Side-chain replacements in an antibody Fv against peptidyl-tRNA hydrolase

The target was peptidyl-tRNA hydrolase: MHREVGPAFRVVRKMAASGAEPQVLVQYLVLRKDLSQAPFSWPAGALIAQACHAATAALHTYRDHPHTAAYLQELGRMRKVVLEAPDETTLKELAETLQQKNIDHMLWLEQPENITTCIALRPYPKEEVGQYLKKFRLFK

The starting Fv, numbered sequentially along each chain, was: VH: EVQLVQSGAEVKKPGASVKVSCKASGYNFTYFKIYWVRQAPGQGLEWIGEIRIPQGLENFNEKFKSRATLTVDTSTSTAYLELSSLRSEDTAVYYCARRSGGEYWGQGTLVTVSS VL: DIQMTQSPSSLSASVGDRVTITCKASQNIESRLAWFQQKPGKAPKGLIYSATYLQSGVPSRFSGSGSGTDFTLTISSLQPEDFATYYCQQAFDPPRTFGQGTKVEIK

Here is the predicted structure of the unmutated complex.
């Protein structure tokens, strides 16, 4: 008798409804690059945690927004872009611009250091927010 | 459910101040801006200003900037609009509203300015 | 300040009619436009945000379109409860200006 124990599973794709929004939803993040550099010298895991904090906070805060709901409805299709800001001053200036332009975001404050580390937007079509983020490079 | 409940109607004399409250419930008060809008009798809607909580970031219509103060009390989830140096043309219904993820409005507060 | 101009200022229509209201911005506001319904003696009610997205609980007969400077609110089949004044508002820059309103009267 041939027998093996192991799960067989399939990824079940949710089919897009007719008339669904055609644009790709992206969650943009802007993470402080200076945290990886002297004098902070944070390890990569700490930086990654900052982005995770901010992203999670934004998704939860704006969970009732239809873009956030659609983004989370198709988990296998989630898209994030992580950009870098050189310092906290630049990050705070971006937050003020996003506030002025009514762009939904969360500014993550890390404790116990009491410093802002990352901005995360809720999911947006690139076209709605891209021009305010174009000056930031991908986080390296 | 999200609710914004405003303070009751007020009658003021020219030159006085008024402070309208807006108590929020049904969501985390600190995550969203509060807008303030007014509507004079028989007229359209006029945006006064907004405050982002907890950062305290404010934007004002320049028309009101010298006379309006926006504050919040996070312990009671209440936003406040204070308008000073009242004139008869400030007679209006004043609304608070929450934006993002849904638009929710208070019931309005009638402020009447008369001598 | 960004000026928002609505057209028409008023209209009369019958139950079942398709109603179209337009809003024009004095500059490019991208898609940062909201539509509101207000009935006499009531607070405004949000209908559409970001030009095209329906607020929760709003009937599907309401739709929004446009971007840049030209925006449209459409009611596909007017109902008796749709008698109201409709406002657009830009959310692009402070001050967050409103259009002057469009009064919809049921014949």
């Amino acid at each position: 008798m041939h027998r093996e124990v192991g799960p067989a599973f399939r990824v079940v794709r949710k089919m897009a409804a007719s008339g669904a929004e055609p644009q790709v939803l992206v969650q943009y993040l802007v993470l402080r690059k200076d945290l990886s550099q002297a004098p902070f010298s944070w390890p990569a895991g700490a930086l990654i945690a900052q982005a995770c904090h901010a992203a999670t906070a934004a998704l939860h805060t704006y969970r009732d927004h239809p873009h956030t709901a659609a983004y989370l409805q198709e988990l296998g299709r989630m898209r994030k872009v992580v950009l870098e800001a050189p310092d906290e001053t630049t990050l705070k200036e971006l937050a003020e611009t996003l506030q002025q332009k009514n762009i939904d975001h969360m500014l993550w404050l890390e404790q116990p250091e009491n410093i802002t580390t990352c901005i995360a937007l809720r999911p947006y079509p690139k076209e709605e927010v891209g021009q305010y983020l174009k000056k930031f490079r991908l986080f390296k | 459910e999200v609710q914004l409940v405003q303070s009751g109607a007020e009658v003021k004399k020219p030159g006085a101040s008024v402070k309208v409250s807006c108590k929020a419930s049904g969501y985390n008060f600190t995550y969203f801006k509060i807008y303030w809008v007014r509507q004079a009798p028989g007229q359209g809607l006029e945006w006064i200003g907004e405050i982002r909580i907890p950062q305290g970031l404010e934007n004002f219509n320049e028309k009101f900037k010298s006379r309006a103060t926006l504050t919040v009390d996070t312990s009671t989830s209440t936003a406040y609009l204070e308008l000073s140096s009242l004139r008869s043309e400030d007679t209006a219904v004043y609304y608070c509203a929450r934006r993002s993820g849904g638009e929710y409005w208070g019931q309005g507060t009638l402020v009447t300015v008369s001598s | 300040d960004i000026q928002m101009t609505q057209s028409p200022s008023s209209l009369s229509a019958s139950v079942g009619d398709r109603v179209t209201i337009t809003c024009k911005a004095s500059q490019n506001i991208e898609s940062r436009l909201a539509w509101f319904q207000q009935k006499p003696g009531k607070a405004p009610k949000g209908l559409i945000y970001s030009a095209t997205y329906l607020q929760s609980g709003v009937p599907s007969r309401f739709s929004g379109s446009g971007s840049g400077t030209d925006f449209t609110l459409t009611i596909s089949s007017l109902q008796p409860e749709d008698f109201a004044t409709y406002y657009c508002q830009q959310a692009f820059d402070p001050p967050r200006t409103f259009g002057q309103g469009t009064k919809v009267e049921i014949k």

All structures and binding outcomes below came from computational prediction, and none was measured.

The first design was light-chain R32→H, in CDR-L1. The arginine had rested against target I103 and Y132 and hydrogen-bonded to the backbone of target E128. Predicted affinity decreased sharply, and the starting Fv remained the current lead. The new complex could not be modelled reliably, so its contacts were unknown. Histidine, shorter and mostly uncharged, probably lacked the reach to do arginine's job.

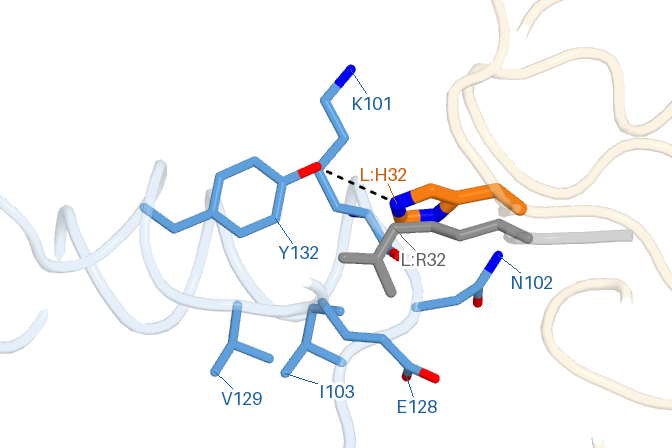
Light-chain R32→H, with the old side chain in gray, the new one in orange, and target residues including I103, E128 and Y132 in blue. Each close-up shows one of several predicted models, with close polar atoms joined by dashes; the text goes by what most predictions agree on, which may be fewer bonds.

Heavy-chain R99→T replaced a CDR-H3 residue that had no consistent contact with the target. The design ranked lower and was dropped. Threonine made no lasting contact either, but light-chain R96 traded its hydrogen bonds to the target Q99 and Q100 backbone for bonding to target N102. That suggested an indirect effect, perhaps through the shape of the loop.

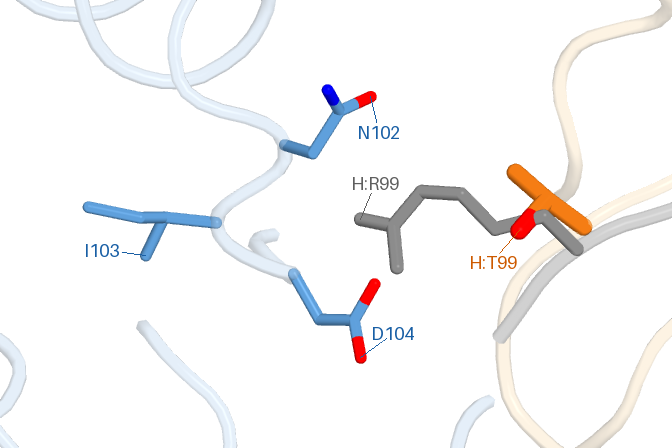
Heavy-chain R99→T, with target N102, I103 and D104.

Next came heavy-chain P54→L / light-chain S31→N, in CDR-H2 and CDR-L1, where neither original residue had engaged the target steadily. The predicted effect was positive, and the pair entered the current lead. Light-chain N31 touched and hydrogen-bonded to target E128, plausibly because its amide reached farther than serine's hydroxyl. Heavy-chain L54 found no regular partner, but neighbouring Q55 now bonded to target H105 and touched L107, so removing proline may have let the loop settle. Neither replacement could be credited alone.

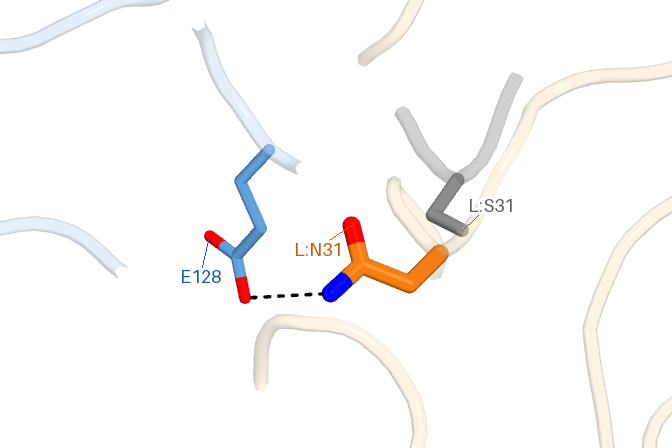
Light-chain S31→N, with target E128.

Heavy-chain L57→Y changed a CDR-H2 leucine that lay against target E96 and Q99. Predicted affinity increased, and the tyrosine was kept. It packed against target Q99, while light-chain Y53 gained a hydrogen bond to target E128 and heavy-chain E50 lost its bond to target Q99. A broad ring may have suited this helix surface better, although the contacts gave no clear explanation.

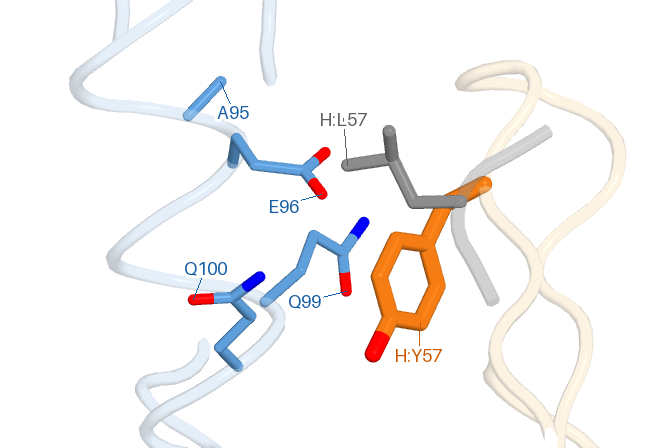
Heavy-chain L57→Y, with target A95, E96, Q99 and Q100.

In CDR-H1, heavy-chain F29→I altered a residue without any persistent target contact. This design ranked higher and became the current lead. Isoleucine also stayed out of the interface, yet heavy-chain L54 now met target M106, and heavy-chain Q55 hydrogen-bonded to target Q99 and the A95 backbone. This position usually points into an antibody's core, so repacking there may have repositioned the adjacent CDR-H2.

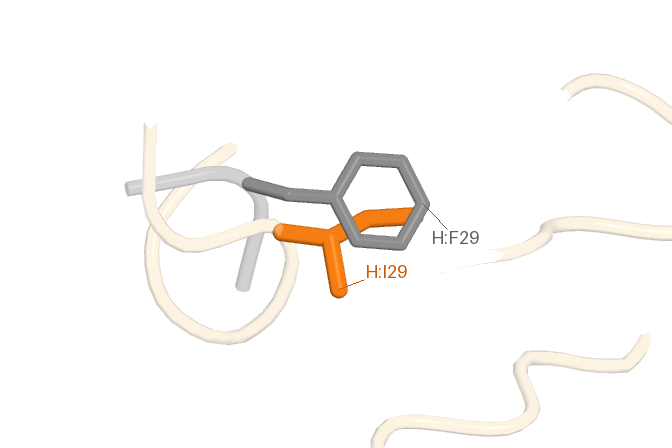
Heavy-chain F29→I, with no target residue near enough to be drawn.

Light-chain F92→E / R96→L changed CDR-L3. F92 had only grazed target Q100, K101 and Y132, whereas R96 had hydrogen-bonded to the backbone of target Q99 and Q100. The pair was predicted to impair binding and was discarded. Light-chain E92 bonded through its backbone to target K101, but L96 held no contact, and light-chain E30 lost its bonds to target Q131 and Y132. Losing arginine's guanidinium group, a good partner for backbone carbonyls, was a plausible cause, though the glutamate could have contributed.

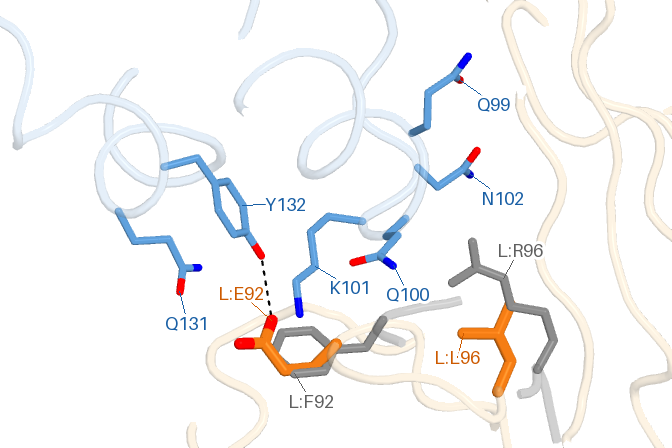
Light-chain F92→E / R96→L, with target residues including Q99, Q100, K101 and Y132.

Heavy-chain Y35→G / R52→I followed. In CDR-H1, Y35 had hydrogen-bonded to target N102. In CDR-H2, R52 had leaned on target Q99 and bonded to target Y62 and the H105 backbone. Predicted affinity was about the same, so the current lead stood. Glycine made no contact and isoleucine kept only the Q99 packing, while heavy-chain L54 shifted from target M106 to L107 and L109. New nonpolar contacts may have offset the missing hydrogen bonds.

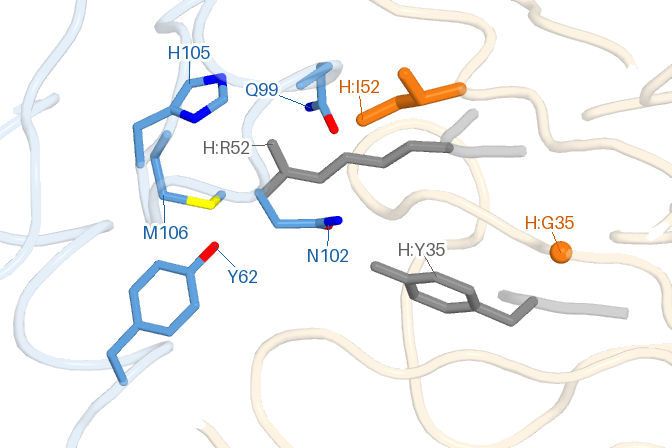
Heavy-chain Y35→G / R52→I, with target Y62, Q99, N102, H105 and M106.

Light-chain R32→L replaced the arginine that, in the current lead, touched target I103 and hydrogen-bonded to the backbone of target K101 and E128. The predicted effect was negative, and arginine stayed. Leucine merely brushed target K101 and Y132. Together with the histidine result, this suggested that the site called for a long side chain with hydrogen-bond donors at its tip.

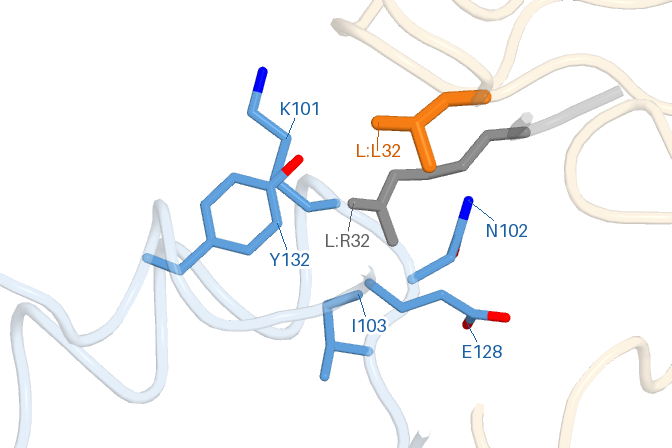
Light-chain R32→L, with target K101, N102, I103, E128 and Y132.

Light-chain F92→Y added a hydroxyl to the ring that skimmed target Q100, K101 and Y132. The design ranked about level with the current lead and was not adopted. Tyrosine made the same glancing contacts, and its hydroxyl apparently found no partner.

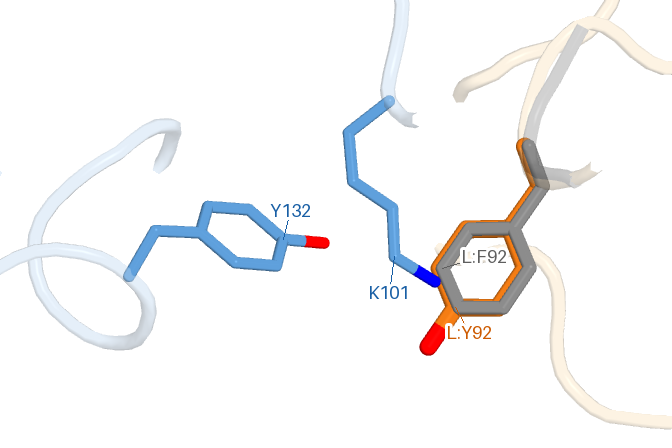
Light-chain F92→Y, with target K101 and Y132.

In CDR-L2, light-chain Y53→F took the hydroxyl off a residue that sat against target H67 and hydrogen-bonded to target E128. The predicted effect was neutral, and tyrosine was retained. Phenylalanine preserved the H67 contact without the hydrogen bond, and light-chain R32 also lost its bond to the target E128 backbone. Those bonds seemed to add little, perhaps because water could substitute for them.

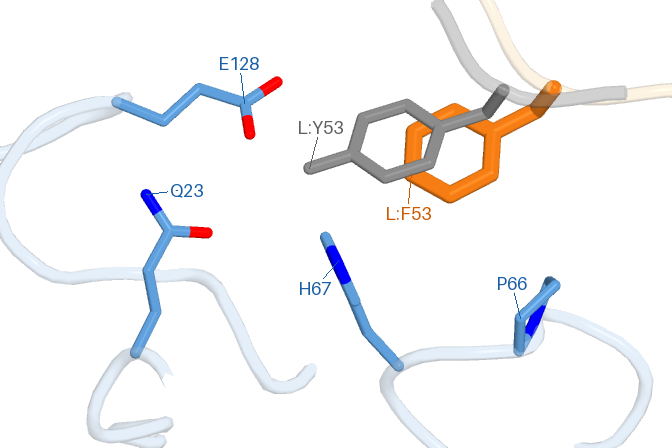
Light-chain Y53→F, with target Q23, P66, H67 and E128.

Heavy-chain Y31→L exchanged a CDR-H1 ring that rested on target M106. Predicted affinity hardly moved, leaving the current lead in place. Leucine lay against target T61 instead, and heavy-chain S100 gained a hydrogen bond to target D104. One modest packing contact appeared to have stood in for another.

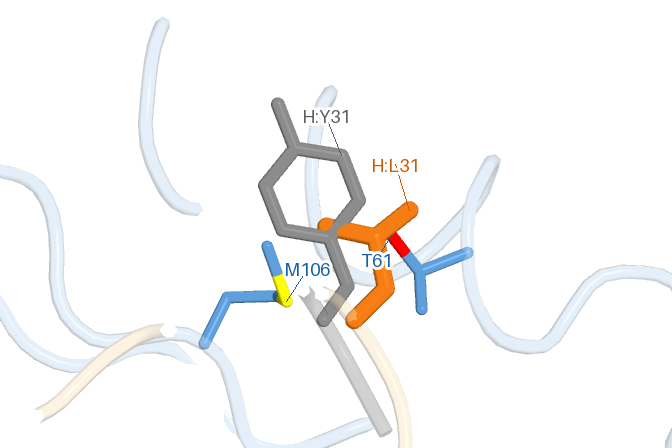
Heavy-chain Y31→L, with target T61 and M106.

One position along, heavy-chain F32→L replaced the ring that packed against target T61 and Y62. Binding was predicted to be similar, and the replacement was not kept. Leucine reached those residues only marginally, but heavy-chain R98 formed a salt bridge with target D64, to which heavy-chain S100 also hydrogen-bonded. These polar gains may have balanced the looser packing and the contacts lost in CDR-H2.

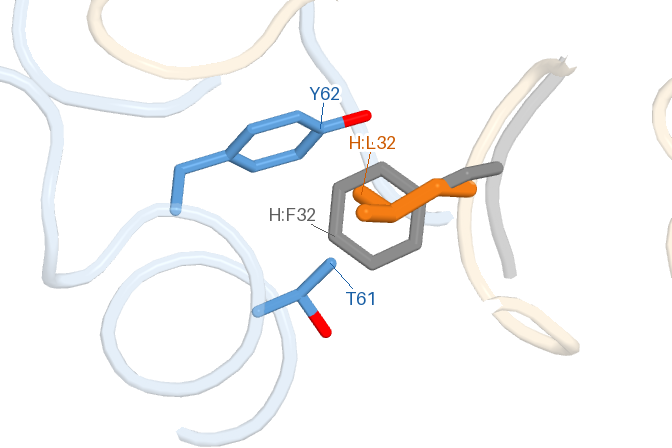
Heavy-chain F32→L, with target T61 and Y62.

Light-chain E30→R reversed the charge of a CDR-L1 residue that hydrogen-bonded to target Q131 and Y132. The ranking was essentially unchanged, so glutamate remained. Arginine still bonded to target Q131, though not to Y132. A glutamine amide can both donate and accept hydrogen bonds, which may explain why either charge was tolerated.

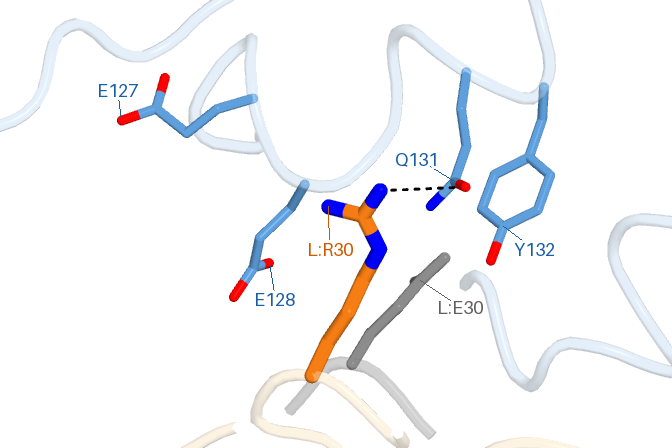
Light-chain E30→R, with target E127, E128, Q131 and Y132.

Light-chain A91→N enlarged a CDR-L3 residue that touched target N102 and bonded to it through its own backbone. There was no clear predicted effect, and the current lead stayed. Asparagine kept the packing but lost the hydrogen bond. The backbone of light-chain F92 picked up a bond to target K101, possibly compensating through a small loop adjustment.

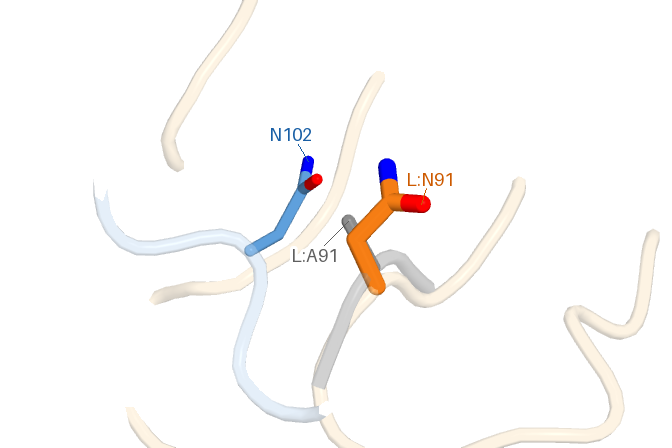
Light-chain A91→N, with target N102.

Heavy-chain R52→T / light-chain R96→K changed an arginine in each chain. The former had contacted target Y62, Q99 and H105, and the latter the backbone of target Q99 and Q100. Predicted affinity decreased greatly, and both arginines were retained. Threonine touched and hydrogen-bonded to target Q99 but lost Y62 and H105. Lysine kept the backbone bonds and added bonding to target N102. Elsewhere, heavy-chain F32 and L54 came away from target Y62 and M106, respectively. The contacts did not explain so large a drop, since the design containing heavy-chain I52 had tolerated similar losses. Lysine may have been a poor substitute for the flat guanidinium group, but neither replacement was tested alone.

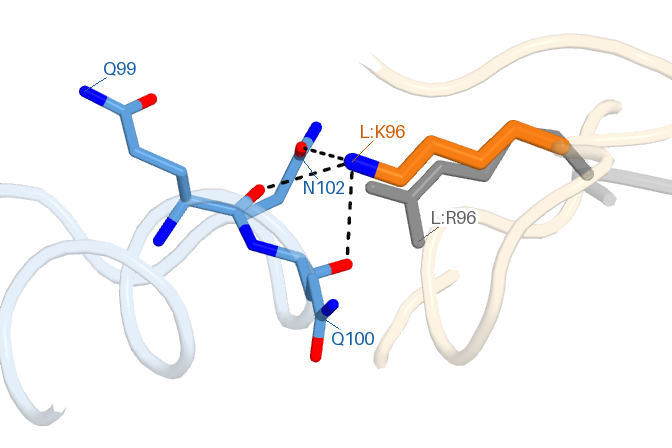
Light-chain R96→K, with target Q99, Q100 and N102.

In CDR-H3, heavy-chain S100→Y put a large ring where serine had made only faint contact with target Y62 and D104. The design ranked alongside the current lead and was not taken forward. Tyrosine packed against target Y62 and D64 and hydrogen-bonded to their backbone, while light-chain R32 lost its hold on target I103 and E128. The local gain may have been paid for across the interface.

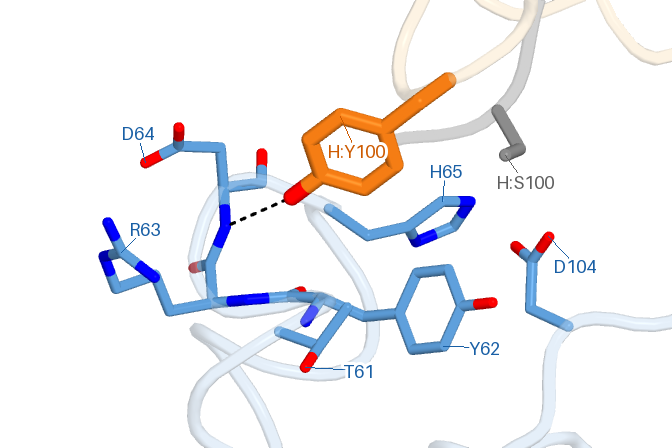
Heavy-chain S100→Y, with target residues including Y62, D64 and D104.

Heavy-chain Y35→F removed the hydroxyl from the tyrosine that hydrogen-bonded to target N102. Predicted affinity stayed roughly constant, and so the current lead was unchanged. Phenylalanine had no stable target contact. As the earlier design with glycine here also suggested, this bond seemed dispensable, perhaps because heavy-chain K33 and light-chain A91 also bonded to target N102.

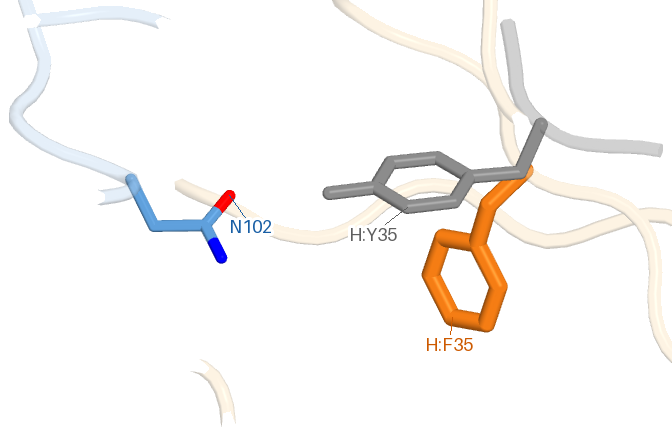
Heavy-chain Y35→F, with target N102.

The best design overall carried heavy-chain F29→I / P54→L / L57→Y and light-chain S31→N, and it ranked far higher than the starting Fv, with a confidently predicted interface: VH: EVQLVQSGAEVKKPGASVKVSCKASGYNITYFKIYWVRQAPGQGLEWIGEIRILQGYENFNEKFKSRATLTVDTSTSTAYLELSSLRSEDTAVYYCARRSGGEYWGQGTLVTVSS VL: DIQMTQSPSSLSASVGDRVTITCKASQNIENRLAWFQQKPGKAPKGLIYSATYLQSGVPSRFSGSGSGTDFTLTISSLQPEDFATYYCQQAFDPPRTFGQGTKVEIK

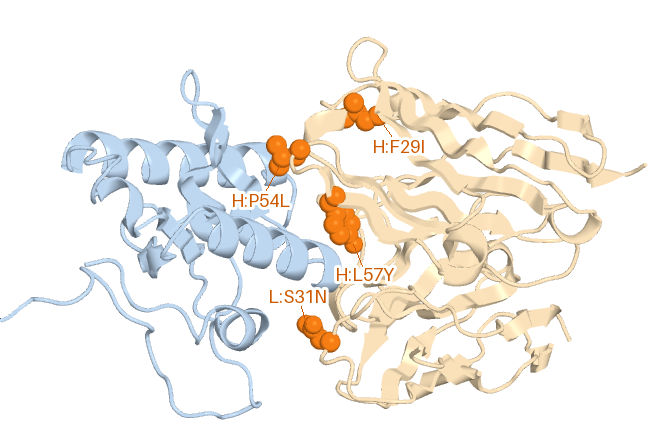
The whole final complex, with the target in pale blue, the binder in pale orange, and side chains that differ from the start as orange spheres.

Against this target, the predictions favored long hydrogen-bond donors aimed at exposed backbone. The clearest case was arginine at light-chain 32, which reached the backbone of target K101 and E128 while lying against I103. Arginine at light-chain 96, facing target Q99 and Q100, also looked important, although it was only ever replaced as part of a pair.

They also favored a CDR-H2 fitted closely to the target's A95 to Q100 helix and H105 to L107 strand, with tyrosine at heavy-chain 57 and the amide of heavy-chain Q55 supplying hydrogen bonds. Leucine at heavy-chain 54 was favored jointly with asparagine at light-chain 31, opposite target E128. Isoleucine at heavy-chain 29 and arginine at heavy-chain 99 were preferred without steadily touching the target, probably as loop support.

There was more freedom elsewhere. Heavy-chain 31 and 32 each accepted leucine, heavy-chain 35 and light-chain 53 needed no hydroxyl, and light-chain 30 took either charge. Extra bulk at heavy-chain 100 or light-chain 91 and 92 brought no predicted benefit. What the predictions argued against was shortening or neutralizing the arginines at light-chain 32 and heavy-chain 99 and, less certainly, light-chain 96.